Target, a YlxR family protein from Mesomycoplasma: MNLNYNRKCIVCQQVLHVTKLLRFVYKNKQVSIDDLSQNSKISGRGAYVCKQEDQIALLFKKRLLNRSFKTKINSEIYEQLLVEVEKNGQKRTP

Starting nanobody, numbered sequentially along its chain: QVQLQESGGGLVQAGGSLRLSCAASGSESEGSRAGWYRQAPGKQREFVAISSEEIDAVAGSVKGRFTISRDNAKNTVYLQMNSLEPEDTAVYYCNVFEGPDRYWGQGTQVTVSA

The two are predicted to dock like this:
């Protein structure tokens, strides 16, 4: 429910309100996307990226979650995340 | 300004194959993301496939049947559709990313008859 906070984007390093960010959550060697619209926050370590297509592309091109979560995230997980991001791509606004 | 030209749609029998093409012009970014979505009558547009520089992915419902590929020299992305089923009947839309922006084609009809 409470989305009244700011976080730093791991791509551009700007601090923005979380409503302008996608949240990737690492827990139990899994990564998921928290849409934050569900009134509850998925527990786990979060990494945030601007809802801008060029920044999302850079996250996948450079595999920036590896650094953010201090572990190697395997390619199958990145593929699954890309699918999930794109299922909502036509509705995403900057 | 990016302009997209889709081709390759048509009528095909179940079990058949089609290859869709989407040629982009006016794009300054080689290797940018490009993908395919589809919309069947009465349904919301759904993701089919995406190709980026490092990762290609397809929706679970078409995995093993559809393959996305690209020819960067021609600035063209392809969708190879095999083992087509009537449920694949839809208008297929190409989309391409240029910087922060997403551009859509006008769509090409794919009809799969039983």
């Amino acid at each position: 429910m409470n989305l009244n906070y700011n976080r730093k984007c791991i791509v551009c390093q700007q601090v923005l309100h979380v409503t302008k960010l996608l949240r990737f959550v690492y827990k139990n060697k899994q990564v998921s996307i928290d849409d934050l619209s569900q009134n509850s926050k998925i527990s786990g370590r979060g990494a945030y990226v601007c809802k801008q297509e060029d920044q999302i592309a850079l996250l996948f091109k450079k595999r920036l979650l590896n650094r953010s979560f201090k572990t190697k995230i395997n390619s199958e997980i990145y593929e699954q995340l890309l699918v999930e991001v794109e299922k909502n791509g036509q509705k995403r606004t900057p | 300004q990016v302009q997209l030209q889709e081709s390759g749609g048509g009528l095909v029998q179940a079990g058949g194959s089609l290859r869709l093409s989407c040629a982009a012009s006016g794009s300054e970014s080689e290797g940018s993301r490009a993908g395919w979505y589809r919309q069947a009558p009465g349904k919301q547009r759904e993701f089919v496939a995406i190709s980026s520089e490092e990762i290609d992915a397809v929706a679970g419902s078409v995995k093993g049947r559809f393959t996305i590929s690209r020819d960067n020299a021609k600035n063209t992305v392809y969708l190879q559709m095999n083992s087509l089923e009537p449920e694949d009947t839809a208008v297929y839309y190409c989309n391409v990313f240029e910087g922060p922006d997403r551009y859509w084609g006008q769509g090409t009809q794919v009809t799969v008859s039983a």

The target site is mostly helical, with nonpolar A57, F60, Y78, L82 and V83 among charged E53, K61, E79 and E86. The binder approaches it with all three CDR loops and framework residues Y37, R45 and F47. Every structure and binding effect here comes from computation, not experiment. Each round modifies the template, the best design so far.

What does I50P/E54D do to CDR2? Result: binding is predicted to diminish sharply. In the template, I50 lies against target L82 and E86, and binder E54 against target K61. The variant has no reliable placement. Proline may distort the backbone, but the two replacements cannot be separated.

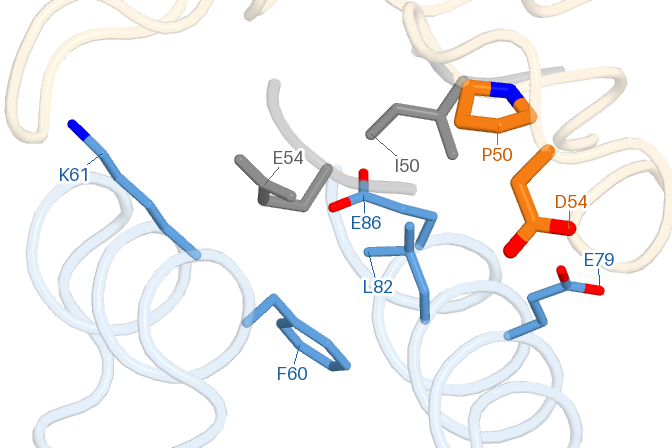
I50P/E54D overlaid on the template pose near target K61, L82 and E86, with old side chains gray, new ones orange and target residues blue. Only one of the repeated predictions is pictured each time, with dashes for its possible hydrogen bonds; the discussion ignores those that don't recur across predictions.

How does D56E/G99H/P100T fare? Result: it is predicted to diminish binding greatly. Binder D56 only grazes target E79, while CDR3's G99 and P100 graze target E53 and D54. The variant cannot be placed with confidence, and such light contacts do not explain why.

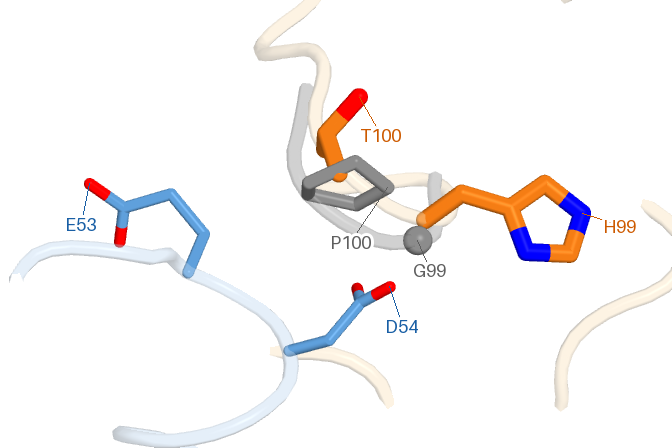
G99H and P100T near target E53 and D54.

What follows from E53F/P100G/D101Q? Result: predicted binding diminishes. Binder position 53 trades its salt bridge to target K61 for packing on A57 and K61. Positions 100 and 101 make no lasting contact. Elsewhere, packing shifts, and binder Y37 and R45 lose hydrogen bonds to target E86 and Q90, which may contribute.

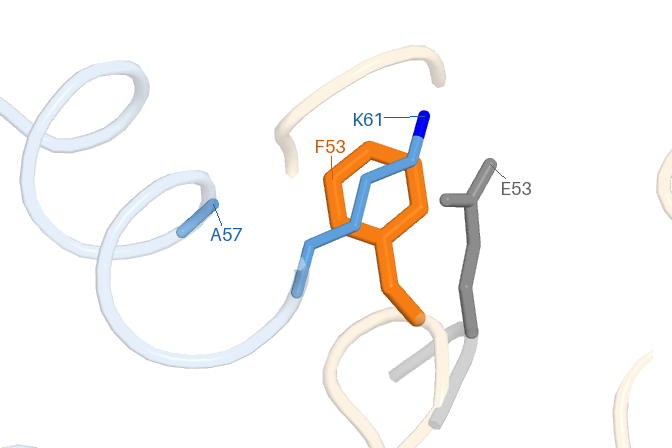
E53F beside target A57 and K61.

And E54D/R102N? Result: a large drop in binding is predicted, with no dependable pose. Binder R102 forms salt bridges with target E53 and E86, despite lying near target R92. Neutral asparagine cannot supply that charge, though shortening binder E54 may also matter.

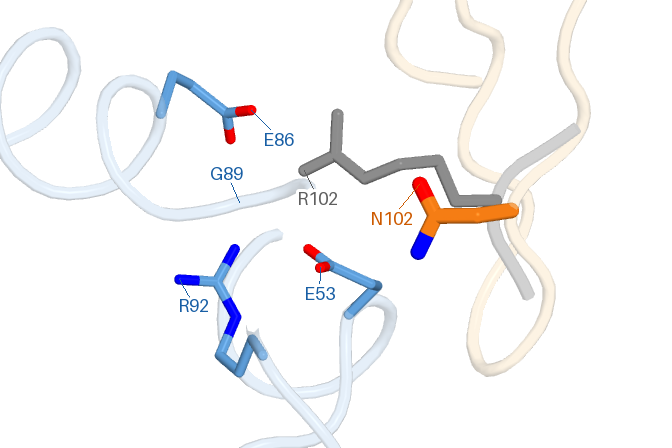
R102N overlaid on the template pose near target E53, E86 and R92.

What about R33S/R102Y? Result: the pair is predicted to diminish binding, and its placement is uncertain. Both binder arginines pair with target E53 and E86, and CDR1's R33 also rests on target A57. These acids may need a positive partner.

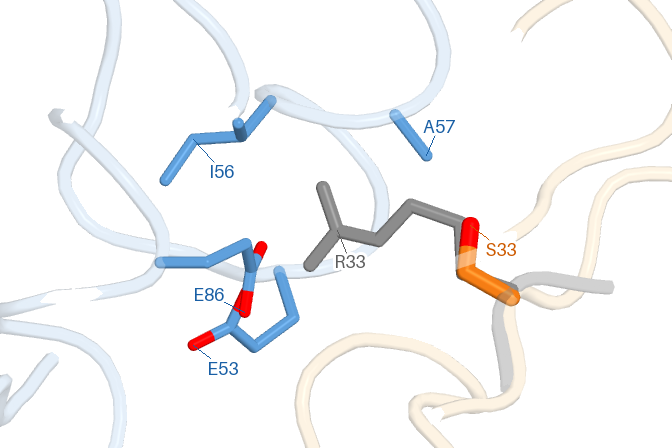
R33S overlaid on the template pose near target E53, A57 and E86.

Where does E54H/P100A/R102Y lead? Result: predicted binding diminishes steeply, and no trustworthy pose emerges. The binder gives up R102's salt bridges and alters position 54, next to target K61, and the lightly engaged position 100. Suspicion falls on R102, without proof.

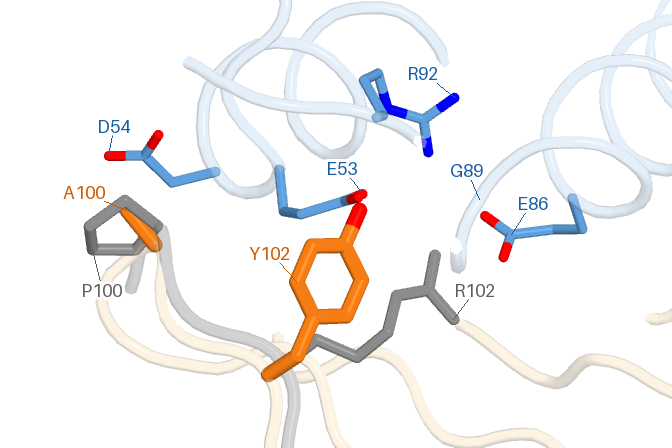
R102Y and P100A overlaid on the template pose near target E53, D54 and E86.

What does S52L/E53F bring? Result: it is predicted to boost binding and becomes the template. Binder S52 only brushes target L82, whereas leucine nestles against A57, F60 and L82. F53 again exchanges the K61 salt bridge for packing on target A57 and K61, and binder E54 leaves K61. Since E53F also appears in an unfavorable variant, leucine covering the nonpolar patch is the likelier source of the gain.

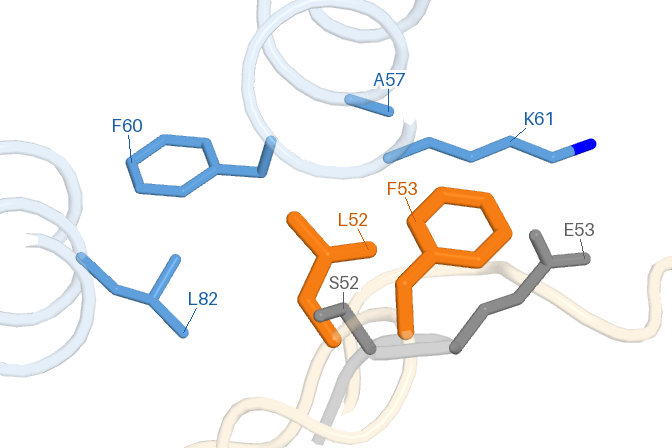
S52L and E53F beside target A57, F60, K61 and L82.

How does R33I/F53Y/G99N compare? Result: predicted binding is essentially unchanged, so the template stays. Binder position 33 swaps its salt bridges for packing on target A57, Y53 keeps phenylalanine's contacts, and N99 just skims target D54. Binder R102 picks up a salt bridge to target E53, perhaps compensating for R33.

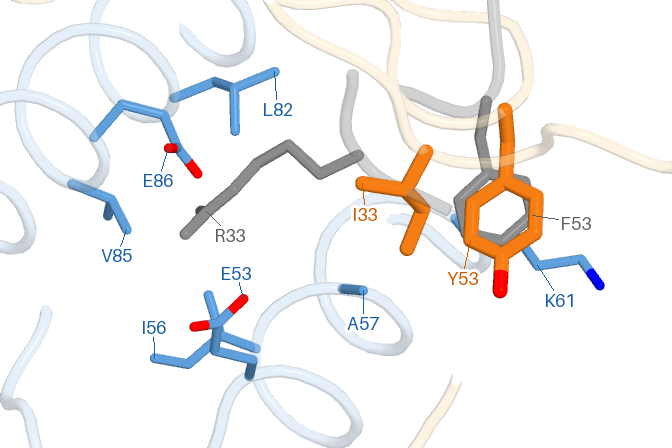
R33I and F53Y near target E53, A57, K61 and E86.

What happens with D56S/F97K? Result: a boost in binding is predicted, and both replacements carry forward. The contacts hardly change: binder position 56 still grazes target E79, and CDR3 position 97 still lies against target E53. Removing an acid near one glutamate and adding a base near another plausibly improves the charge balance.

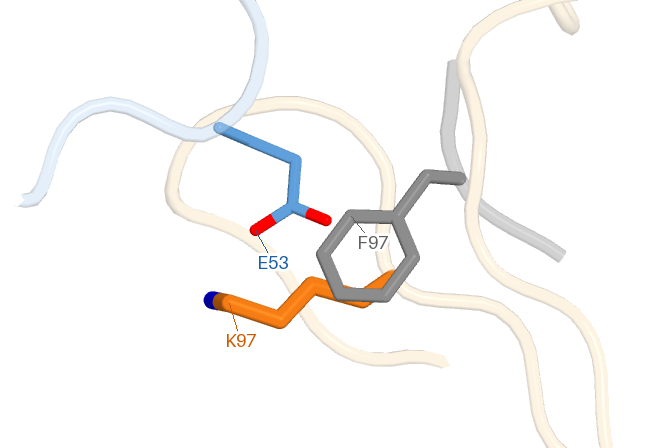
F97K beside target E53.

Does S32A/K97R alter the picture? Result: predicted binding holds level, and the template is kept. Binder position 32 stays off the target. R97 keeps the contact with target E53 and adds a salt bridge to E86, so either basic residue seems acceptable.

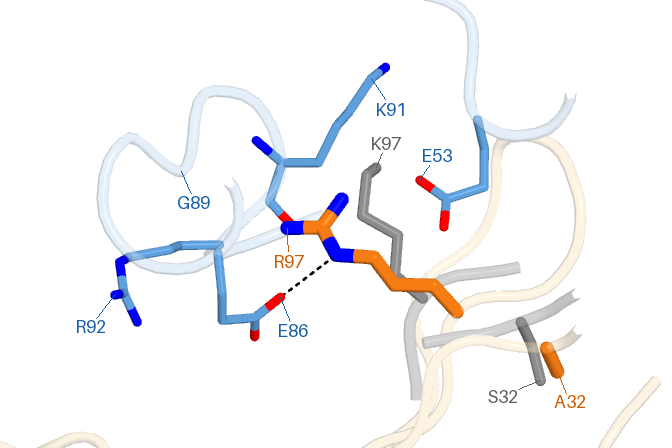
K97R and S32A, with target E53, E86 and R92.

What comes of F53L/N95R? Result: these are predicted to diminish binding. L53 still meets target A57 and K61, though without a ring's broad face. Binder position 95 goes from grazing target E86 to a salt bridge, and K97 gains one with target E53, but R102 loses its own to E86. The arginines may compete for that acid.

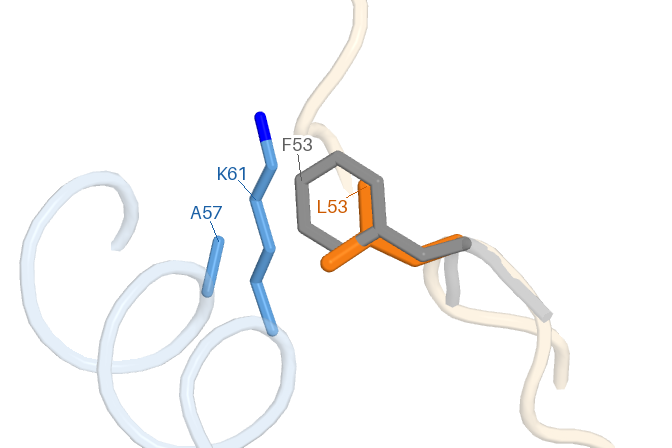
F53L beside target A57 and K61.

And S51D/N95D/G99S? Result: binding diminishes in the prediction. Binder position 51 loses its light touch on target L82, S99 remains marginal, and D95 sets a negative charge near target E86. That repulsion, with the loss of binder Y37's hydrogen bond to target Q90, may outweigh K97's new salt bridges to target E53 and E86.

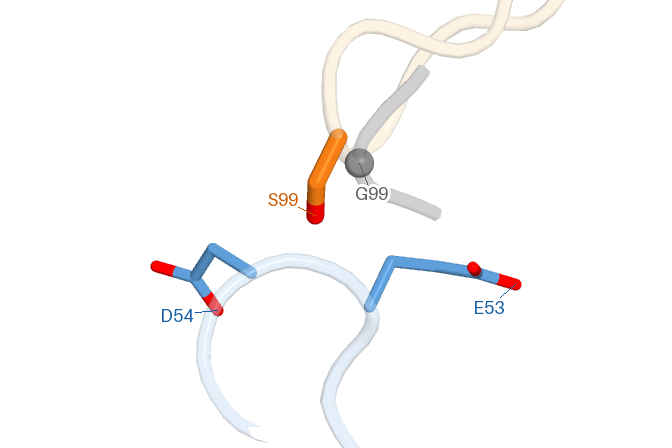
G99S near target E53 and D54.

How does F53L/S56Y/R102K fare? Result: it is predicted to diminish binding substantially. L53 retains target K61 but loses A57, and Y56 merely brushes target E79. K102 gives up the salt bridge to target E86 and only grazes T93, although binder K97 now pairs with E86. Binder Y37 and I55 also lose hold of target Q90 and Y78. Charge alone may not suffice at position 102.

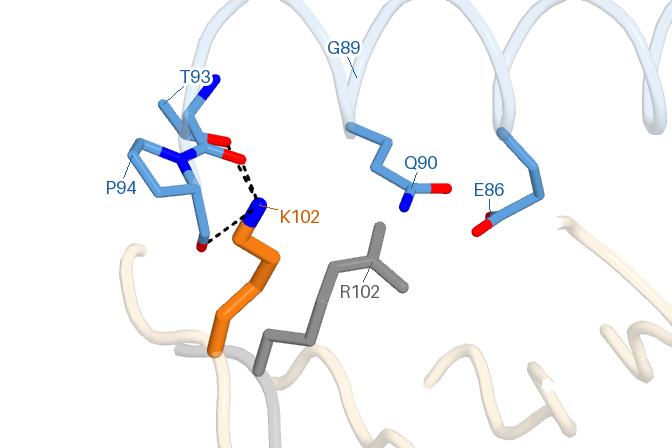
R102K near target E86, Q90 and T93.

What does S29F/E54D/E98Q do? Result: the trio is predicted to boost binding and forms the new template. Binder positions 29 and 98 have no stable target contact before or after. Position 54, previously unengaged, now forms a salt bridge with R63 in a target loop. This is the visible gain, but E54D also occurs in two poor variants, so any benefit probably depends on the surrounding sequence.

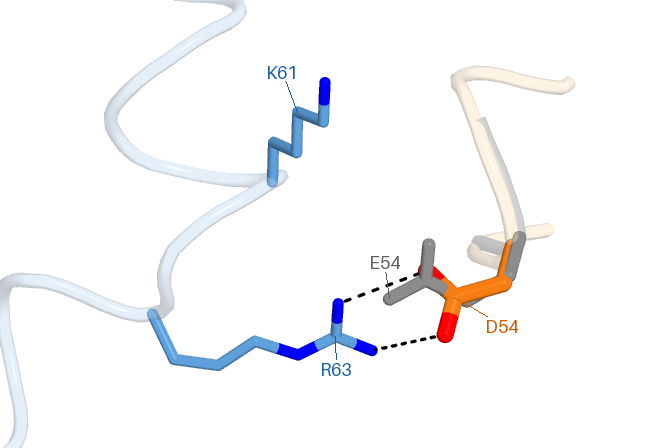
E54D near target K61 and R63.

What about E28N/D101V? Result: no real change in binding is predicted, and neither is adopted. Both binder positions stay clear of the target. K97 gains a salt bridge to target E53, while binder Y37 loses its hydrogen bond to target Q90.

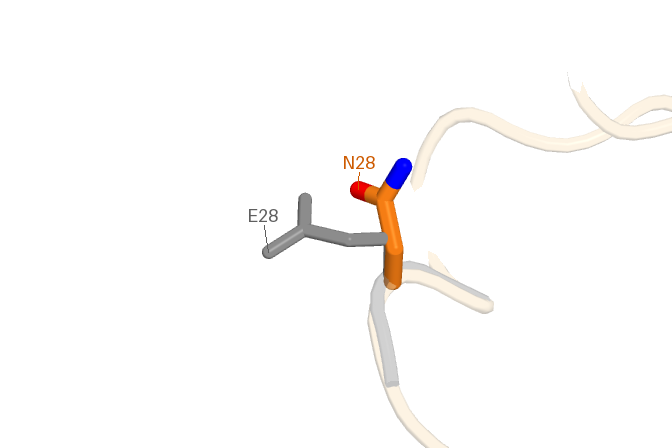
E28N, with no target residue close enough to draw.

Does S32A/P100G/D101V make a difference? Result: predicted binding stays about even, leaving the template in place. Binder positions 32 and 101 remain unengaged, and G100 just skims target E53. Binder K97 again pairs with that acid, without evident benefit.

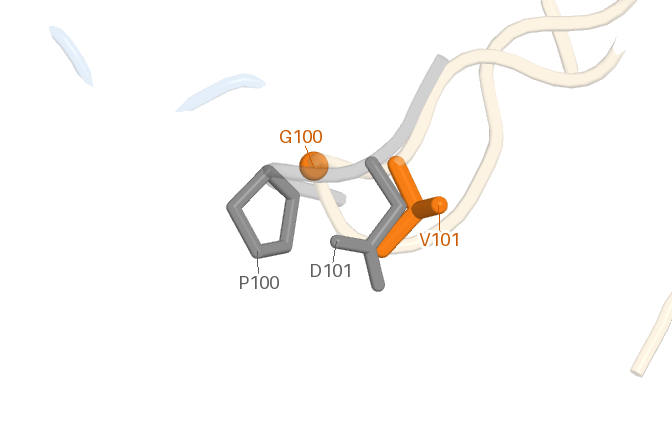
P100G and D101V, with no target residue close enough to draw.

What follows from G31D/R102D? Result: diminished binding is predicted. In CDR1, D31 keeps a light touch on target A57 and adds one on K61. D102 forfeits the salt bridge to target E86 and only grazes T93. Binder K97 takes over E86, and Y37 loses its hydrogen bond to target Q90. Reversing the charge beside an acidic surface is the likely cost.

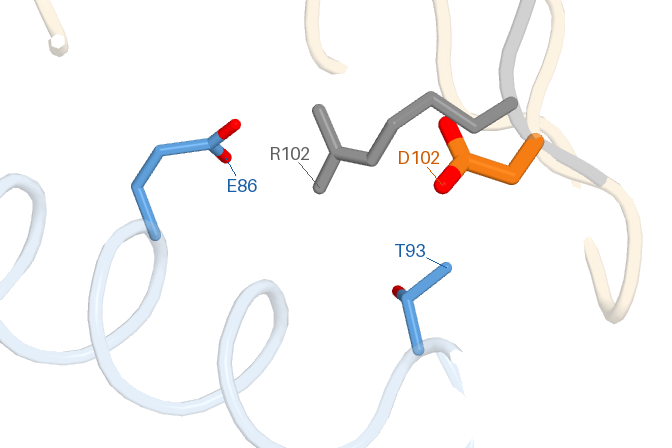
R102D near target E86 and T93.

The best design carries S29F/S52L/E53F/E54D/D56S/F97K/E98Q. It is predicted to bind far better than the starting nanobody, with moderate confidence in the modelled interface.

Its sequence: QVQLQESGGGLVQAGGSLRLSCAASGSEFEGSRAGWYRQAPGKQREFVAISLFDISAVAGSVKGRFTISRDNAKNTVYLQMNSLEPEDTAVYYCNVKQGPDRYWGQGTQVTVSA

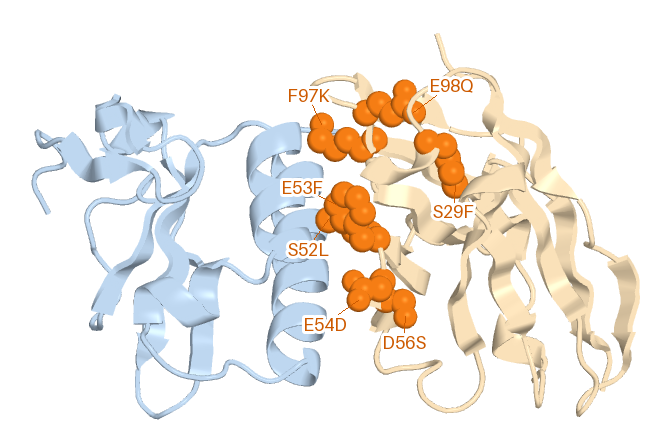
The whole final complex, target pale blue and binder pale orange, with side chains that differ from the start as orange spheres.

The predictions favor a nonpolar CDR2 core, with binder I50, L52 and I55 covering target A57, F60, Y78 and L82, and an aromatic residue at binder position 53 against target A57 and K61. In this setting, binder D54 can pair with target R63. In the framework, F47 rests on target V83, E86 and K87, and Y37 hydrogen bonds to target E86 and Q90.

Target E53 and E86 favor basic partners: lysine or arginine at binder position 97, R33, which appears replaceable when R102 remains, and especially R102. Every variant replacing R102 has weaker predicted binding, although each carries other replacements too. With the same caveat, the predictions argue against proline at binder position 50, leucine at 53, acids facing target E86, and an extra arginine at 95.